User: How can a minibinder grip a site of strands, loops and helices where greasy and charged side chains mix? The target is a MarR family transcriptional regulator from Bacteroidota.

Target sequence: MNFEKNIGRYIGRLNYLGLKRMNELLTEAGANITADQFRLLTHLWKQDGIPQNQLALHLGRDRAGVTRMVDILENQHIITRIADTNDRRINLIYLTKTGKELETKAAECAQKYLNEMMEDFSEDEKIQFSSLLQRAVTSLKKQR

Starting binder: MISENVEVEIITNAPRAKRPGLALLIFRDVRTGEQLYSLVVEKEEAERLLREIRADPEALRRHDVFPPEVAERILRVAGR

Computed backbone of the complex, before any changes:
């Protein structure tokens, strides 16, 4: 069996299954957001007031797709758009109180997903897995 | 401004907001330009909060819209 071929296939399967499972957990928790919207919100939970076009760059997504996600989140009263005082063409994305409070529930969903994914791992295997993933990500970032 | 070190901005009538009548309060460290906290509430509530905090910065501790660690951070920067 070609071990290198299997690694690539399992990376793809893990990503797909992980997004699917996060969607399920977020729905079950009543968070009323998708896994993609969760990823967007993680940037705002660090620091809101991010330009909308900068969010698109962070997510590696087209601007139209990010605009649609922002529209949905604003309709849910999770975020709001405020025009930049220095350039009114720029929209800054801010969290509402509801959006700030959502972080705890969403983080619990993410932790539950991680616990499920590593249910059969020993503690040493969890540490090793985390270390190897970080090393792989770091290697890919260095090539940029 | 609630001290020489902390500026408070209020921004109303966001042109892209789907719900008019909201206001953004921004607390900034004047020396660094760092945003210490942002709060989106109804315009009237923002104006009330700003009046209270300008009159008595300790009001940051009395309103649940400010998590305790945030209130303490802002007050510490303000020299209180």
């Amino acid at each position: 069996m070609n071990f290198e071929k299997n690694i690539g296939r399992y990376i793809g399967r893990l990503n797909y299954l992980g997004l699917k499972r996060m969607n399920e957990l977020l729905t079950e928790a009543g968070a009323n957001i998708t896994a993609d919207q969760f990823r967007l919100l993680t940037h705002l939970w660090k620091q809101d007031g991010i330009p909308q076009n900068q969010l698109a760059l962070h997510l590696g997504r087209d601007r139209a797709g990010v605009t649609r996600m922002v529209d949905i989140l604003e309709n849910q009263h999770i975020i709001t758009r405020i025009a930049d005082t220095n350039d009114r063409r720029i929209n800054l994305i801010y969290l509402t109180k509801t959006g700030k409070e959502l972080e705890t529930k969403a983080a619990e969903c993410a932790q539950k997903y991680l616990n499920e994914m590593m249910e059969d791992f020993s503690e040493d295997e969890k540490i090793q897995f985390s270390s190897l993933l970080q090393r792989a990500v770091t290697s890919l970032k260095k090539q940029r | 401004m609630i001290s020489e070190n902390v500026e408070v901005e209020i921004i109303t009538n966001a042109p892209r907001a789907k719900r008019p009548g909201l206001a953004l309060l921004i607390f900034r460290d004047v020396r660094t330009g760092e945003q210490l906290y942002s709060l989106v509430v109804e315009k009237e509530e923002a104006e009330r909060l700003l009046r209270e905090i300008r009159a008595d910065p300790e009001a940051l501790r009395r309103h649940d819209v400010f998590p305790p660690e945030v209130a303490e951070r802002i007050l510490r920067v303000a020299g209180r």

Advisor: It must bury greasy surface while finding partners for the polar groups it covers. All structures and binding changes here are computed, and none is confirmed by measurement.

User: The starting binder has no reliable pose, so no known contacts. What about mutating its arginine 16 to asparagine and aspartate 64 to tyrosine, both in loops?

Advisor: The mutant scores about level and still lacks a clear placement. The start remains the working design.

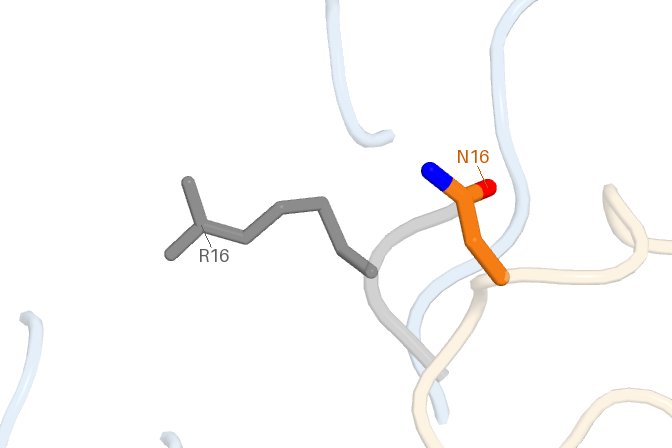
Arginine 16 to asparagine, overlaid, with no target residue nearby; close-ups show old side chains gray, new ones orange and target residues blue. Throughout, dashed lines are the polar contacts of just the one model drawn; some don't hold up in repeat predictions, and the text doesn't count them.

User: And isoleucine 11 to methionine with threonine 12 to lysine, in the binder's first strand?

Advisor: A predicted gain, making this the working design. A pose emerges, with Met11 against target Ile82 and Lys12 grazing Ile82 and Ala83. Flexible methionine may suit that greasy spot, but neither mutation is tested alone.

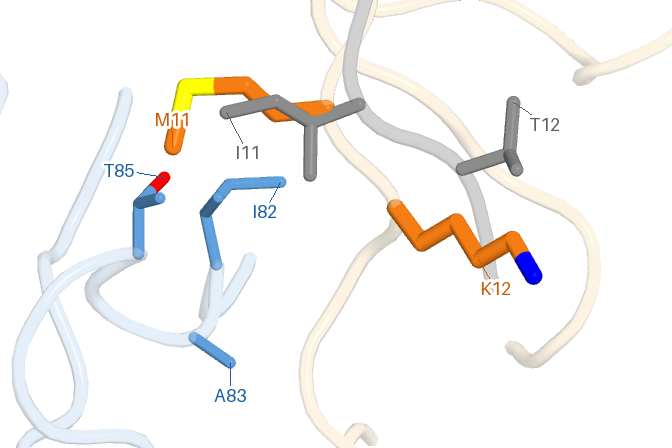
Isoleucine 11 to methionine and threonine 12 to lysine, with target Ile82, Ala83 and Thr85.

User: Val40, in the binder's third strand, rests on target Thr80 and Thr96. Valine 40 to threonine?

Advisor: It scores far below the working design, with no dependable pose. Threonine is similar in shape, so the likely cost is burying a hydroxyl in place of a methyl.

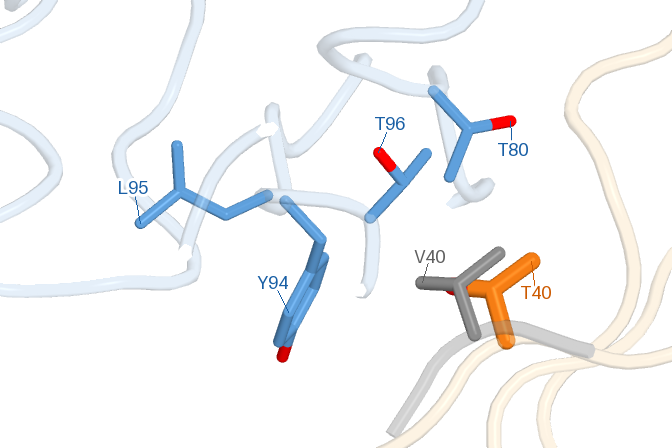
Valine 40 to threonine, with target Thr80, Tyr94, Leu95 and Thr96.

User: Binder loop residue Arg19 hydrogen-bonds to target His77 and the Asn75 backbone, and leans on His77. Arginine 19 to asparagine?

Advisor: No appreciable predicted change, so it is not kept. Asn19 bonds to the target's Glu74 backbone instead, which may compensate.

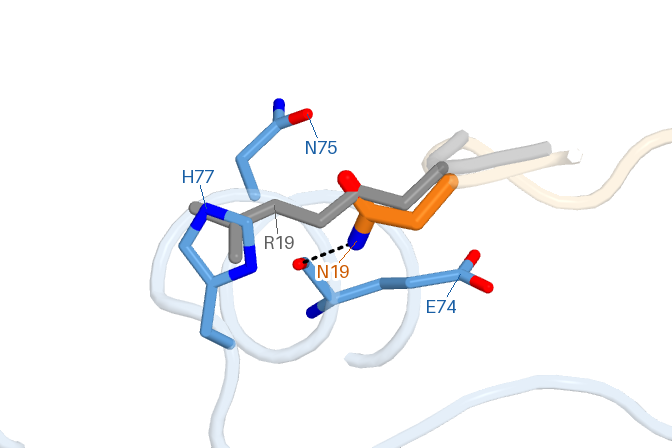
Arginine 19 to asparagine, with target Glu74, Asn75 and His77.

User: What of leucine 39 to methionine? That third-strand leucine only brushes target Lys100.

Advisor: The mutant is inferior by the score, and its placement becomes uncertain. So faint a contact hardly explains this; leucine may support the binder's fold.

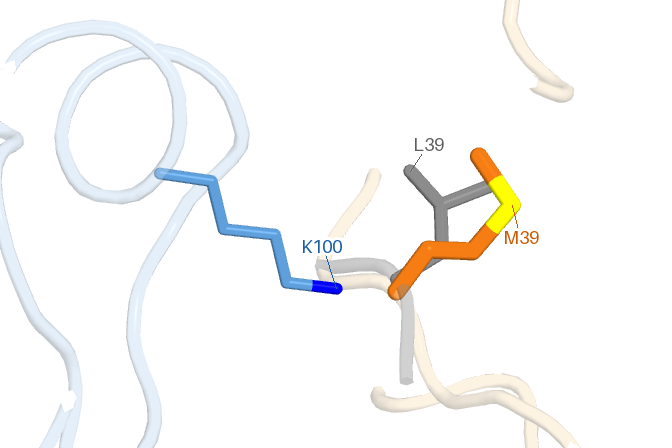
Leucine 39 to methionine, with target Lys100.

User: In the binder's second strand, Leu24 lies against target Ile82 and Tyr94. Leucine 24 to phenylalanine?

Advisor: A large predicted loss, leaving no trustworthy pose. The rigid ring is probably too bulky for that space.

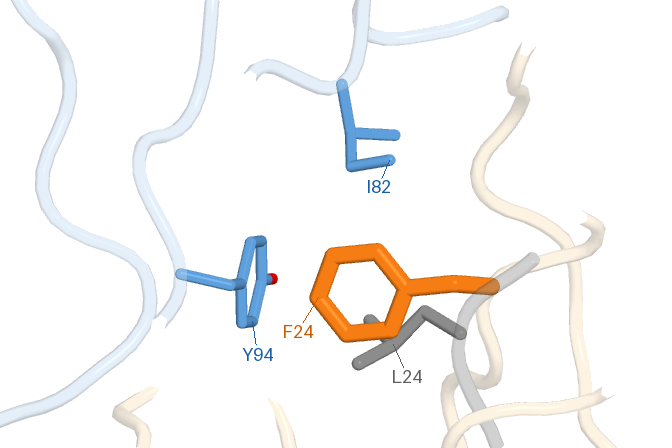
Leucine 24 to phenylalanine, with target Ile82 and Tyr94.

User: Tyr37, in the binder's third strand, leans on target Lys100. Tyrosine 37 to arginine?

Advisor: This scores below the working design and docks unreliably. It plausibly trades a ring that cradles lysine's carbon chain for a repelling charge.

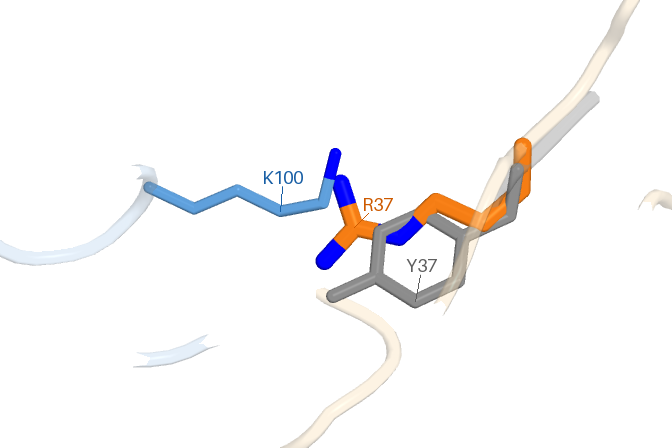
Tyrosine 37 to arginine, with target Lys100.

User: The binder's Arg16 has no lasting target contact. Arginine 16 to aspartate?

Advisor: Superior by the score, this becomes the working design. Asp16 hydrogen-bonds to target Asn91, and binder Lys12 now pairs backbones with target Ala83. An acid probably suits the neighborhood of target Arg81 better than another arginine does.

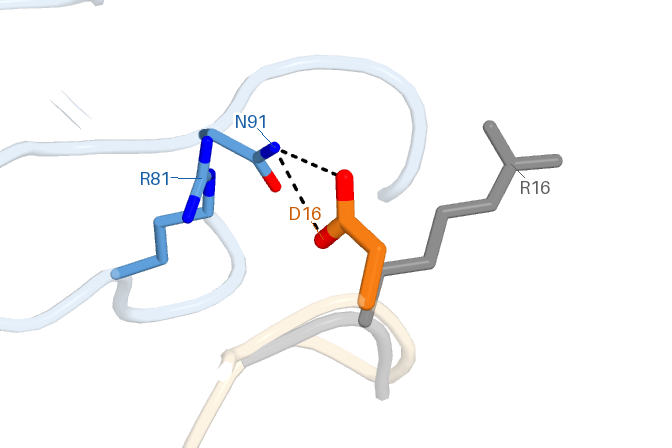
Arginine 16 to aspartate, with target Arg81 and Asn91.

User: Binder loop residue Ala14 pairs backbones with target Arg81 and nestles against Arg81, Ile82 and Ala83. How about alanine 14 to leucine with valine 40 to phenylalanine, at the Thr80 and Thr96 contact?

Advisor: The predicted loss is large, and no convincing pose remains. Either enlargement could crowd the interface.

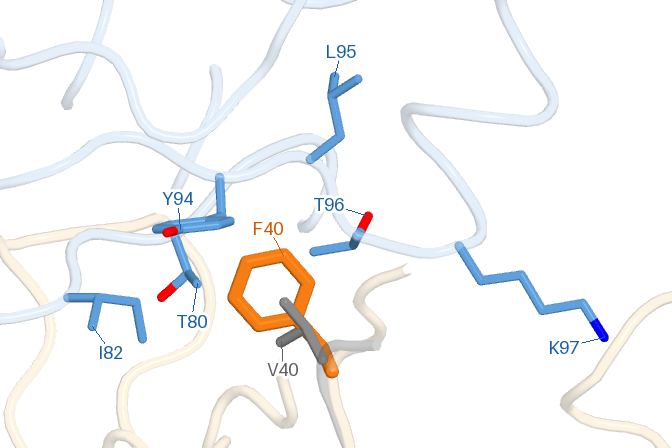
Valine 40 to phenylalanine, laid onto the earlier pose, with target Thr80, Ile82, Tyr94 and Thr96.

User: The binder's loop Ala17 skims target Glu74 and Arg81. Its third-strand Ser38 hydrogen-bonds to Asp48 and Lys100 and touches Tyr94. Alanine 17 to methionine with serine 38 to leucine?

Advisor: Far inferior by the score, with the pose unresolved. Leucine cannot replace serine's side-chain hydrogen bonds, a likely cost, though Met17 may contribute.

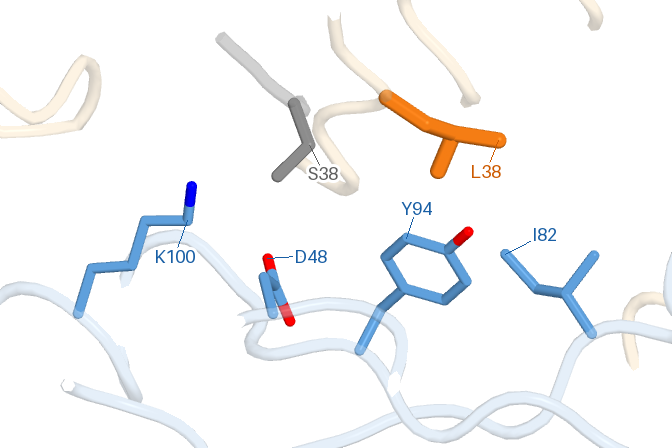
Serine 38 to leucine, with target Asp48, Tyr94 and Lys100.

User: Binder loop residue Asn13 hydrogen-bonds to target Thr80, while Arg19 bonds to the Glu74 and Asn75 backbones and touches His77. Asparagine 13 to valine with arginine 19 to lysine?

Advisor: The pair scores far below the working design. Val13 meets target Ile82 and Lys19 forms a salt bridge with Glu74, but binder Lys12 and Ala14 lose their backbone pairing, and Met11 leaves Ile82. The new contacts apparently cannot repay that.

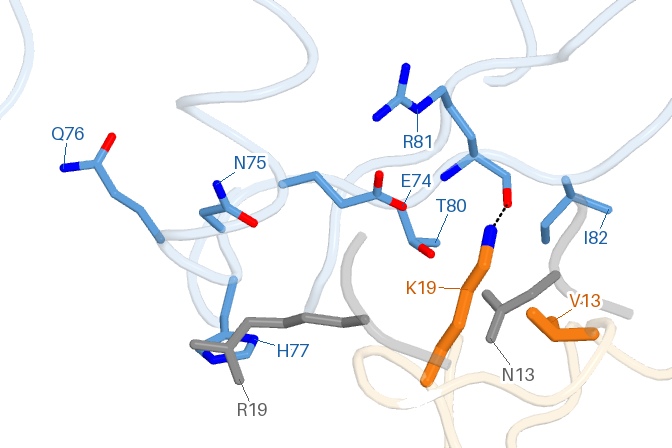
Asparagine 13 to valine and arginine 19 to lysine, with target Glu74, His77, Thr80 and Ile82.

User: With binder Ala14 against the target's strand and Asp16 bonded to its Asn91, what about alanine 14 to isoleucine and aspartate 16 to lysine?

Advisor: A large predicted loss. Ile14 touches target Ile82, Lys16 makes only glancing contacts, and the backbone bonds to Arg81 and Ala83 vanish. Bulk at 14 and positive charge near Arg81 are both suspects.

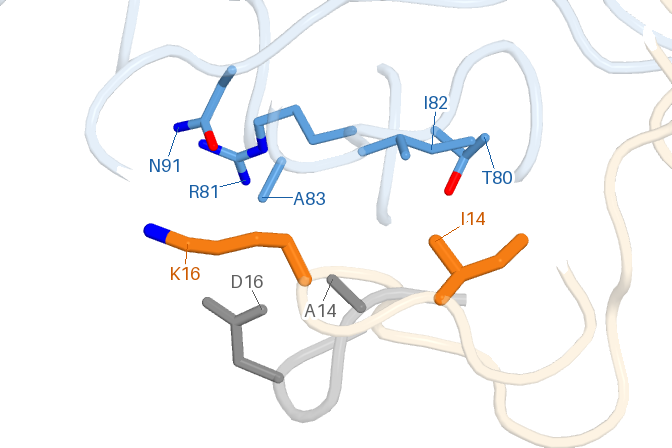
Alanine 14 to isoleucine and aspartate 16 to lysine, overlaid, with target Arg81, Ile82, Ala83 and Asn91.

User: Back at the contact with target Ile82 and Tyr94, leucine 24 to alanine?

Advisor: A large predicted gain, and the new working design. Ala24 still touches both, while binder Met11 reaches target Asp84 and Thr85, and Asp16 forms a salt bridge with Arg81. Since phenylalanine scores far below leucine, less bulk probably lets the proteins settle closer.

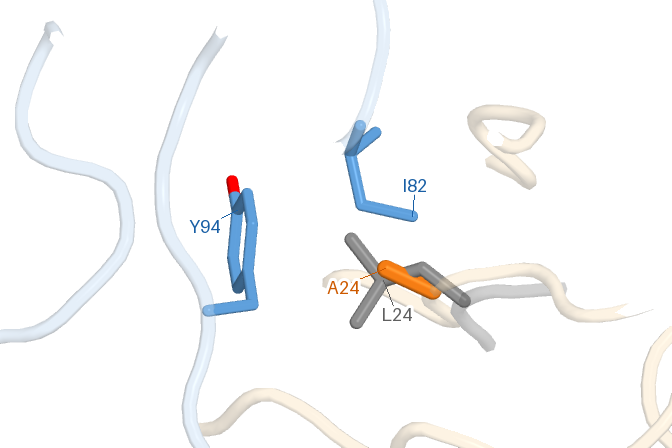
Leucine 24 to alanine, with target Ile82 and Tyr94.

User: Binder Ala14 still pairs with target Arg81, and Arg19 now just rests on His77. Alanine 14 to threonine with arginine 19 to asparagine?

Advisor: This mutant is inferior by the score. Asn19 hydrogen-bonds to target Glu74 and Thr80, but Thr14 merely grazes Arg88, and both backbone pairings go. Asn19 alone was neutral in an earlier design, so threonine is the likelier cause.

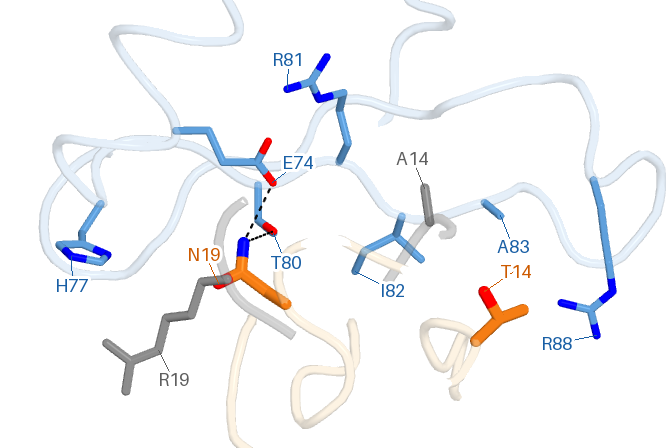
Alanine 14 to threonine and arginine 19 to asparagine, with target Glu74, Thr80, Arg81 and Arg88.

User: Glu7, in the binder's first strand, has no stable target contact. Glutamate 7 to arginine?

Advisor: It scores about even and is set aside. Arg7 finds no partner either. Binder Asp16 loses its salt bridge to Arg81, suggesting that bridge is not decisive.

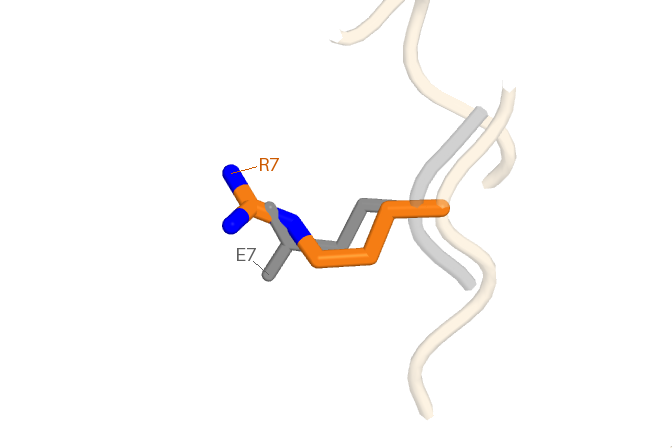
Glutamate 7 to arginine, with no target residue nearby.

User: Binder Asn13 hydrogen-bonds to target Thr80 and the Arg81 backbone, while helical Ala71 has no steady contact. Asparagine 13 to aspartate with alanine 71 to valine?

Advisor: The prediction is essentially unchanged, so the working design stays. Asp13 only brushes the target's strand and Val71 makes no lasting contact. Binder Ala14 picks up target Ile82 as Met11 loses Thr85. The backbone pairing survives, perhaps explaining the tolerance.

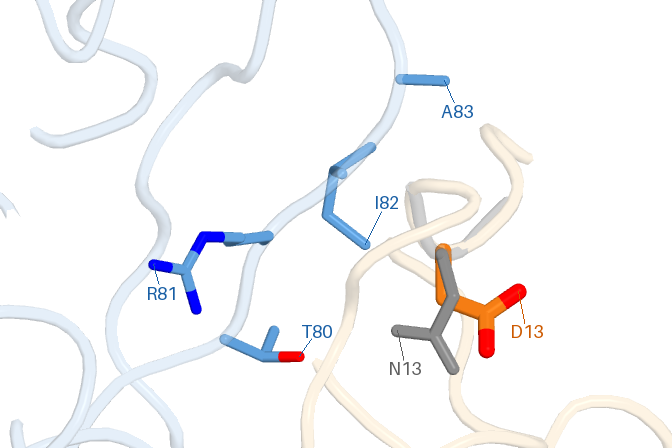
Asparagine 13 to aspartate, with target Thr80, Arg81, Ile82 and Ala83.

User: Which design comes out best overall?

Advisor: The one carrying Met11, Lys12, Asp16 and Ala24, which scores far above the start and has a confidently modelled interface.

Final binder: MISENVEVEIMKNAPDAKRPGLAALIFRDVRTGEQLYSLVVEKEEAERLLREIRADPEALRRHDVFPPEVAERILRVAGR

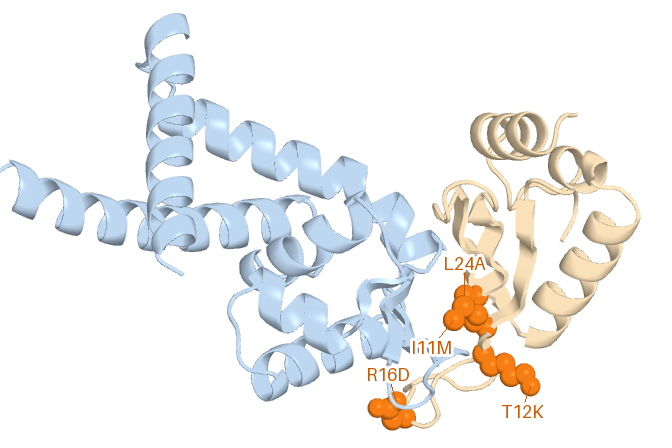
The final complex, target pale blue and binder pale orange, with side chains that differ from the start as orange spheres.

User: So what does this target want?

Advisor: The predictions favor backbone pairing from binder positions 12 and 14 to target Ala83 and Arg81, with small alanine at 14. They favor methionine at 11 against target Ile82, alanine at 24 against Ile82 and Tyr94, and valine at 40 against Thr80 and Thr96. For polar contacts, they favor aspartate at 16 near target Arg81 and Asn91, and probably serine at 38 for Asp48 and Lys100. Binder Tyr37 and Leu39 are best retained, while 7 and 19 tolerate some change.

They disfavor bulk at 24 and probably 14, a hydroxyl at 40, positive charge at 16 or 37, and new side-chain contacts that come at the expense of backbone pairing.